Scientist: The target is a peptidoglycan-binding domain-containing protein from an unclassified Streptomyces, possibly just one domain of it: MTVIPSTSGVSAAGIEAQCSLVRASRDLGHAGMNPGTVDGIFGRNSQNAMREFQRWVNRTFGAGSVAEDGLPGPESWPYLRRFF

The starting nanobody, numbered sequentially rather than by an antibody scheme, is: EVQLVESGGGLVQPGGSLRLSCAASGFTSSNYYTAWFRQAPGKEREGVSGIIISDGVTYYADSVKGRFTISSDNAKNTVYLQMNSLRPEDTAVYYCARLESSRFGPPPIEMKFYWGKGTLVTVSS

Structure prediction before any mutation:
Amino acid sequence: MTVIPSTSGVSAAGIEAQCSLVRASRDLGHAGMNPGTVDGIFGRNSQNAMREFQRWVNRTFGAGSVAEDGLPGPESWPYLRRFF
Amino acid sequence: EVQLVESGGGLVQPGGSLRLSCAASGFTSSNYYTAWFRQAPGKEREGVSGIIISDGVTYYADSVKGRFTISSDNAKNTVYLQMNSLRPEDTAVYYCARLESSRFGPPPIEMKFYWGKGTLVTVSS
């Protein structure tokens, strides 16, 4: 998946990203990555969780590896997909 | 051969404290992230806490925040979990896990956790 999820409507990319963030939260011991409900709507809670994931990526693998914008784009999807 | 060896588990009363240690040896690649997991009987293994080795930034599951503290001693290749105010629901086998990657740059294809054998923590009257 390389598509940025809709922030206002249900999308397949939103569900995939939310599921991956839930799994990342559990696998990394990082509660801040949990988006809450997996409903496909990539709203504020999902974007906050995604930003925490992006910060973790940059701290772990080096500054500037991904944008910390709260949206899973082409840079972030490869890392996020490791938890899917 | 790579090894992660946990120690410090045992029987403790509710409200008590334990300190777990995770000693690493034999690794040839950089350690980016070390985390503690736990698994209670009949439950899925869950992440408890993690630490980014290079800068000491720490993360916690909500269920342990404020009670557990993760730390590292990089000179000894050892990561610790200080567990305070223990509750019966903290009873589990605790594992440490170390994230390794064979390369930095493109998204790591070989991102892998190596696991210790675990140490049992029992919180009971």
């Amino acid at each position: 998946m390389t598509v940025i999820p809709s922030t206002s409507g249900v999308s397949a990319a939103g569900i995939e990203a939310q599921c991956s963030l839930v799994r990342a939260s559990r696998d990394l011991g990082h509660a801040g990555m949990n988006p809450g409900t997996v409903d496909g709507i990539f709203g504020r809670n999902s974007q906050n969780a995604m930003r925490e994931f992006q910060r973790w990526v940059n701290r772990t693998f080096g500054a500037g590896s991904v944008a910390e914008d709260g949206l899973p784009g082409p840079e972030s999807w490869p890392y996020l997909r490791r938890f899917f | 051969e790579v090894q992660l060896v946990e120690s410090g588990g045992g029987l403790v009363q509710p409200g008590g404290s334990l300190r777990l240690s995770c000693a690493a040896s034999g690794f040839t690649s950089s350690n980016y992230y070390t985390a503690w997991f736990r698994q209670a009987p009949g439950k899925e293994r869950e992440g408890v806490s993690g630490i980014i080795i290079s800068d000491g930034v720490t993360y916690y599951a909500d269920s342990v925040k404020g009670r557990f503290t993760i730390s590292s001693d990089n000179a000894k290749n050892t990561v610790y979990l200080q567990m305070n105010s223990l509750r019966p629901e903290d009873t589990a086998v605790y594992y440490c896990a170390r994230l390794e990657s064979s390369r930095f740059g493109p998204p790591p294809i070989e991102m892998k956790f190596y696991w210790g054998k675990g140490t049992l923590v029992t919180v009971s009257s």

Where do they meet?

Colleague: On a mostly helical target surface, where Leu28, Trp56 and Phe61 offer hydrophobic contacts and Arg26 and Arg59 offer positive charge. The binder uses all three CDRs and part of its framework. All structures and binding outcomes here are computed, not measured.

Scientist: Each mutant is compared with the best design so far, the reference. What do the binder edits V57E and P106G do?

Colleague: They give a predicted gain, so this becomes the reference. In CDR2, Glu57 lies against target Arg59 as valine did, perhaps adding charge attraction. In CDR3, Pro106 only grazed target Tyr79, whereas flexible Gly106 makes a backbone hydrogen bond to it. Binder Ser101 also reaches target Phe61. Either edit could be responsible.

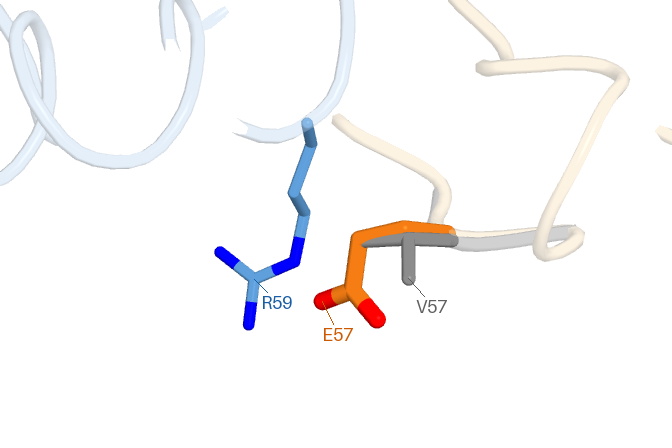
V57E beside target Arg59, with the old side chain gray, the new one orange and target residues blue. Each close-up shows one of several predicted models, with close polar atoms joined by dashes; only those that persist from model to model count as bonds in the text.

Scientist: What about G50N with G106V?

Colleague: Predicted binding is reduced. Gly50 in CDR2 brushed target Leu28 and Gly29, and Gly106 bonded to target Tyr79. Replacing two glycines may crowd or stiffen the loops, but the mutant has no reliable pose to check.

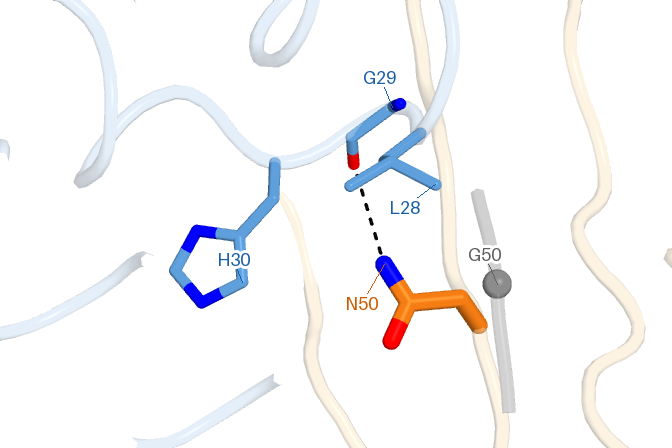
G50N with target Leu28, Gly29 and His30.

Scientist: And G106E with P108N, both in CDR3?

Colleague: A predicted loss. Gly106's hydrogen bond goes, as do Pro108's packing against target Phe61 and Tyr79 and its backbone bond to target Arg82. Neither new residue keeps a stable contact. Binder Ile109 picks up target Tyr79 while binder Pro107 leaves target Pro78, suggesting a rearranged loop.

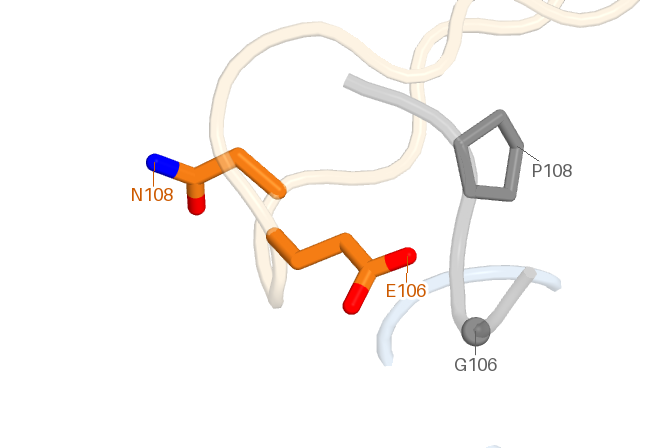
P108N and G106E, with the old binder laid onto the new pose and no target residue close enough to draw.

Scientist: How do Y33L and L99I fare?

Colleague: Predicted binding is greatly reduced. Tyr33 in CDR1 hydrogen-bonded to the backbone of target Leu28 and rested against both Leu28 and Trp56. Leu99 in CDR3 also touched that tryptophan. Leucine lacks tyrosine's ring and hydroxyl, and isoleucine branches nearer the backbone, so both could spoil the fit, though the new pose is uncertain.

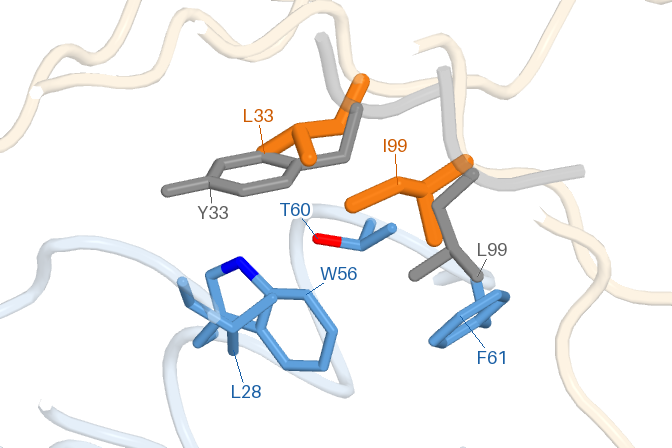
Y33L and L99I with target Leu28, Trp56, Thr60 and Phe61.

Scientist: What happens with N31D, G50H and S101K?

Colleague: There is a large predicted loss. Asn31 in CDR1 had no lasting contact, Gly50 lay by target Leu28, and Ser101 met target Phe61. Histidine adds bulk, and lysine brings charge to a hydrophobic spot, but without a dependable pose these remain guesses.

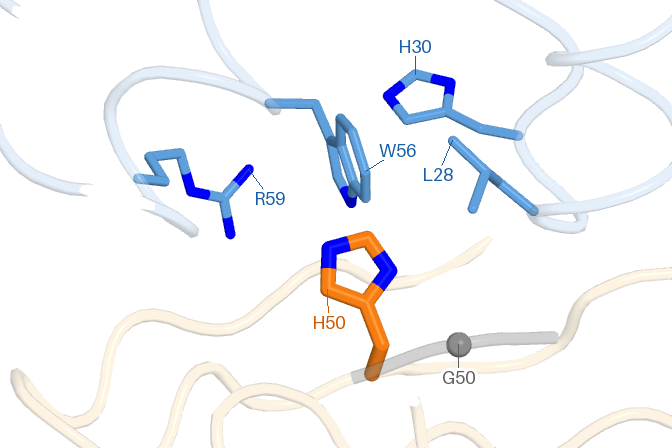
G50H with target Leu28, His30, Trp56 and Arg59.

Scientist: Suppose we pair Y33V with G50D.

Colleague: Predicted binding is essentially unchanged, and the reference stays. Val33 gives up tyrosine's contacts and just skims target Thr60, but Asp50 hydrogen-bonds to target His30 and forms a salt bridge with target Arg59. The pose shifts: binder Glu44 and Gly47 release target Arg26, and binder Tyr59 leaves target Trp56. Binder Phe37 gains target Leu28 and Gly29, and binder Phe113 gains target Asp27. The new contacts seem to offset the lost ones.

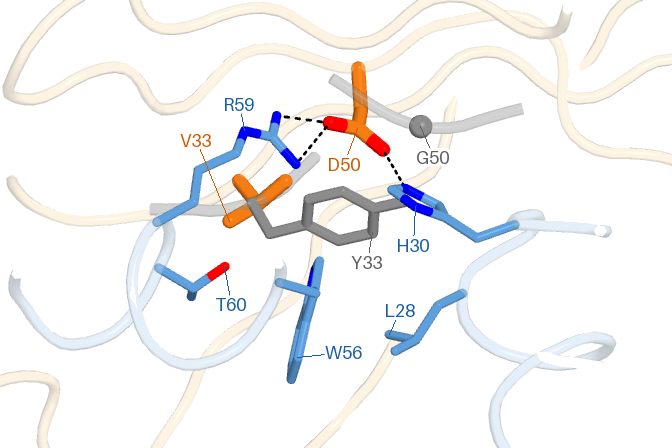
Y33V and G50D with target Leu28, His30, Trp56, Arg59 and Thr60.

Scientist: What about I52M and F113P?

Colleague: Predicted binding falls sharply, and no trustworthy pose emerges. Ile52 in CDR2 leaned on target Arg59, and Phe113 in CDR3 covered target Leu28. Proline removes that aromatic cover and constrains the backbone, a plausible cause, although the more flexible methionine may contribute.

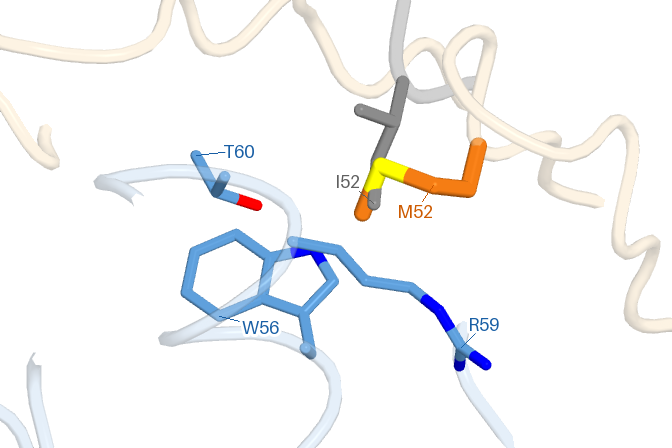
I52M with target Trp56, Arg59 and Thr60.

Scientist: And Y33L combined with Y59D?

Colleague: The predicted loss is large. Binder Tyr59 in CDR2 lay against target His30 and Trp56, so these edits remove two rings from around that tryptophan. A short, charged aspartate is probably a poor substitute, but the new contacts are unresolved.

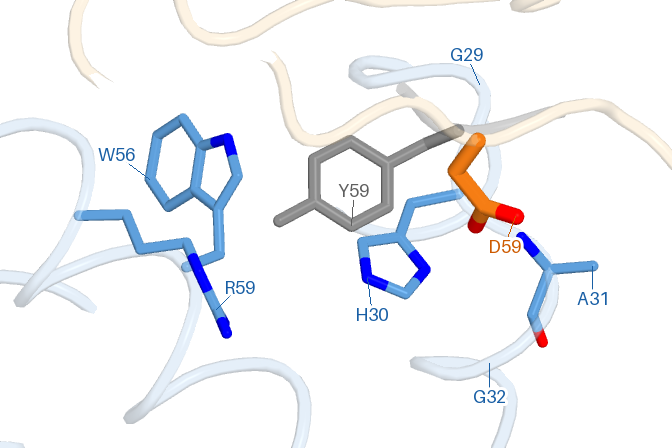
Y59D, laid onto the earlier design's pose, with target Gly29, His30, Ala31, Gly32, Trp56 and Arg59.

Scientist: What comes of Y33F and D55E?

Colleague: Predicted binding is much reduced, with no convincing pose. Phenylalanine lacks the hydroxyl that can bond to target Leu28's backbone. Asp55 in CDR2 formed a salt bridge with target Arg59, and glutamate moves that charge one carbon farther out. Both edits are conservative, so precise geometry may matter here.

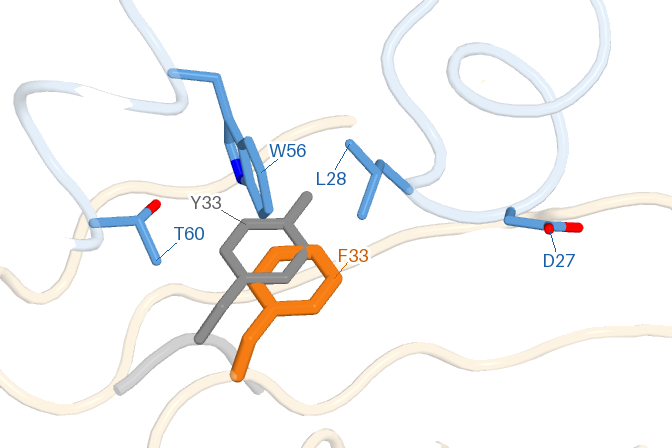
Y33F with target Asp27, Leu28, Trp56 and Thr60.

Scientist: How about E57V and K112Q?

Colleague: They bring a predicted loss and an uncertain pose. Restoring valine removes a negative charge beside target Arg59, which may cost some attraction. Lys112 in CDR3 had no regular target contact, but its edit could still matter indirectly.

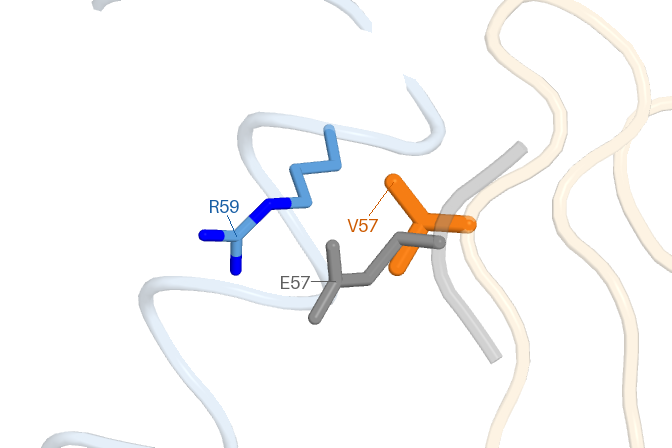
E57V beside target Arg59.

Scientist: And N31Y with E57A?

Colleague: Predicted binding is reduced. Tyr31 makes a new contact with target Phe61, while Ala57 hardly reaches target Arg59. In CDR3, Gly106 and Pro108 lose their backbone bonds to the target, and Phe113 leaves target Leu28. The added ring apparently fails to make up for those losses.

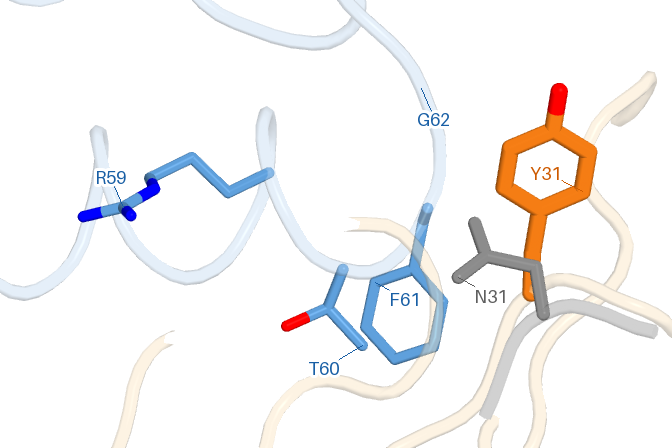
N31Y with target Arg59, Thr60, Phe61 and Gly62.

Scientist: What do Y33F and G106I give?

Colleague: A predicted loss, without a pose to rely on. Tyr33's hydrogen bond to target Leu28 needs the missing hydroxyl, and branched isoleucine may disfavor the loop shape that let Gly106 reach target Tyr79. The two effects can't be separated.

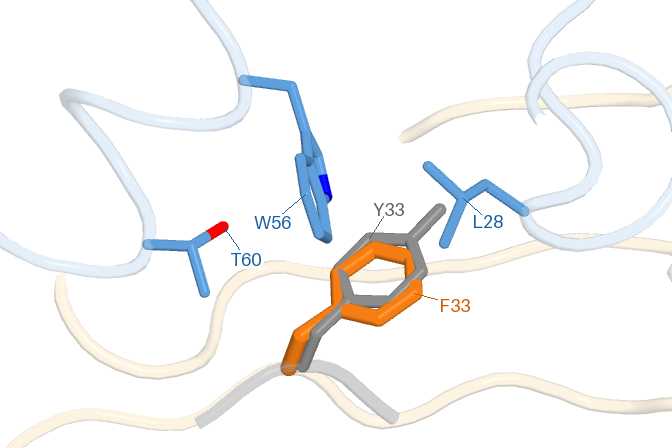
Y33F with target Leu28, Trp56 and Thr60.

Scientist: What about R103K and F113W in CDR3?

Colleague: Predicted binding is improved, and both edits enter the reference. Neither arginine nor lysine at 103 holds a target contact. Trp113 sits against target Leu28 as phenylalanine did, and its larger ring may cover it better, though that edit isn't tested alone. Gly106's bond to target Tyr79 disappears, so it seems dispensable.

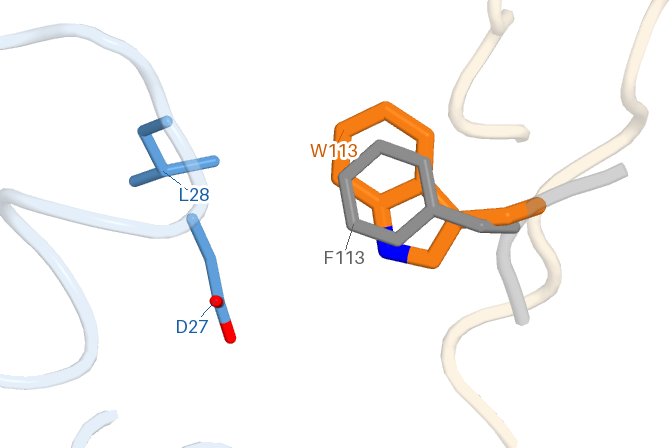
F113W with target Asp27 and Leu28.

Scientist: And G50L with S54V in CDR2?

Colleague: That is a large predicted loss, with no credible pose. Gly50 lightly touched target Leu28 and Gly29, and Ser54 grazed target Arg59. Leucine may crowd the interface without the polar bonds that Asp50 made alongside the smaller Val33. Valine also removes a hydroxyl near the arginine.

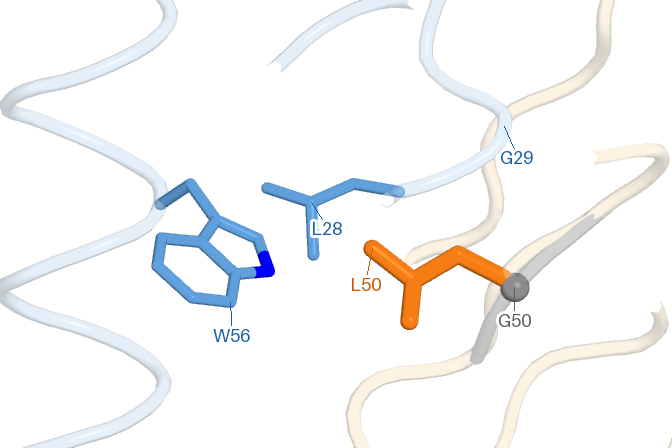
G50L, laid onto the earlier design's pose, with target Leu28, Gly29 and Trp56.

Scientist: How do T34M, E57S and S101L fare?

Colleague: They yield a large predicted gain, and all three join the reference. Ser101 touched target Phe61 and, in the previous reference, hydrogen-bonded to target Thr60's backbone. Leu101 trades that bond for a larger hydrophobic side chain against the ring, a plausible benefit. Binder Ile52 also gains target Trp56. Position 34 in CDR1 stays off the interface, and Ser57 only brushes target Arg59, so a negative charge at 57 isn't required. No single edit can take the credit.

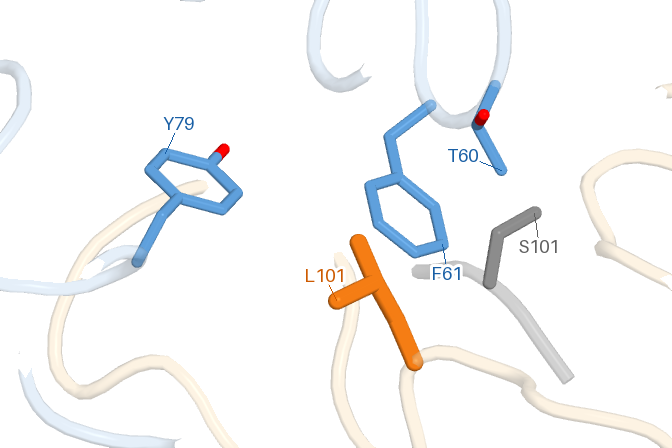
S101L with target Thr60, Phe61 and Tyr79.

Scientist: What happens with N31I and Y59Q?

Colleague: Predicted binding is heavily reduced. In this reference, Asn31 skims target Thr60 and Phe61, while binder Tyr59 rests against target His30 and Trp56 and hydrogen-bonds to target Arg59. Glutamine can form hydrogen bonds but lacks the ring, which may explain the loss, although the pose is too uncertain to confirm it.

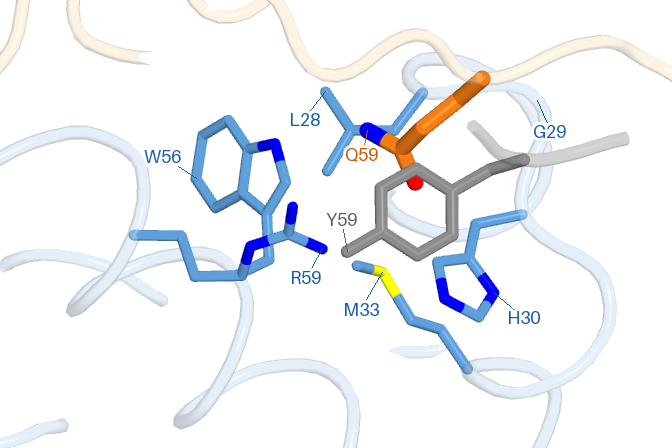
Y59Q with target Leu28, Gly29, His30, Met33, Trp56 and Arg59.

Scientist: Which design is best overall?

Colleague: The one carrying T34M, V57S, S101L, R103K, P106G and F113W relative to the start. It has a large predicted gain and a confidently modelled interface, and its sequence is: EVQLVESGGGLVQPGGSLRLSCAASGFTSSNYYMAWFRQAPGKEREGVSGIIISDGSTYYADSVKGRFTISSDNAKNTVYLQMNSLRPEDTAVYYCARLELSKFGGPPIEMKWYWGKGTLVTVSS

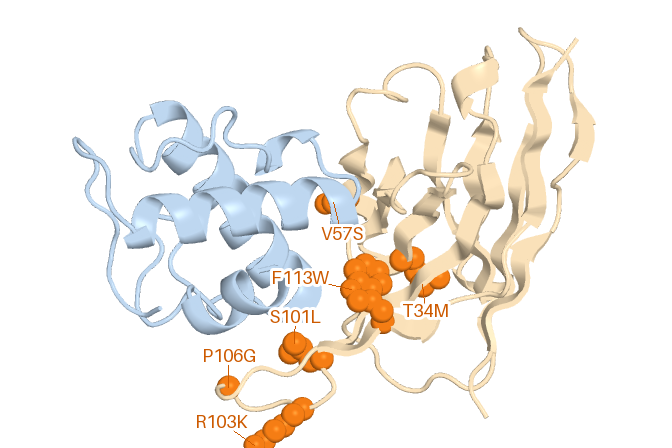
The final complex, with the target pale blue, the binder pale orange and side chains that differ from the start as orange spheres.

Scientist: So what does this target want from a binder?

Colleague: The predictions favor hydrophobic cover ringed by polar anchors. Binder Tyr33, Ile52, Tyr59 and Leu99 surround target Trp56, with both tyrosines also making hydrogen bonds. Target Leu28 takes the rings of binder Tyr33 and Trp113. In CDR3, Leu101 and Met111 cover target Phe61, and Ile109 meets target Pro78 and Tyr79.

Acidic binder residues Glu44 and Glu110 pair with target Arg26 and Arg82, respectively. The framework adds Phe37 against target Asp27, plus backbone bonds from Gly47, Tyr60 and Ala61 to target Arg26, Gly29 and Ala31.

The predictions also favor keeping glycine at binder positions 50 and 106 and both tyrosines, although Val33 with Asp50 is tolerated in a shifted pose. They argue against lysine at 101 and proline at 113. Since every mutant combines edits, each of these preferences remains an inference.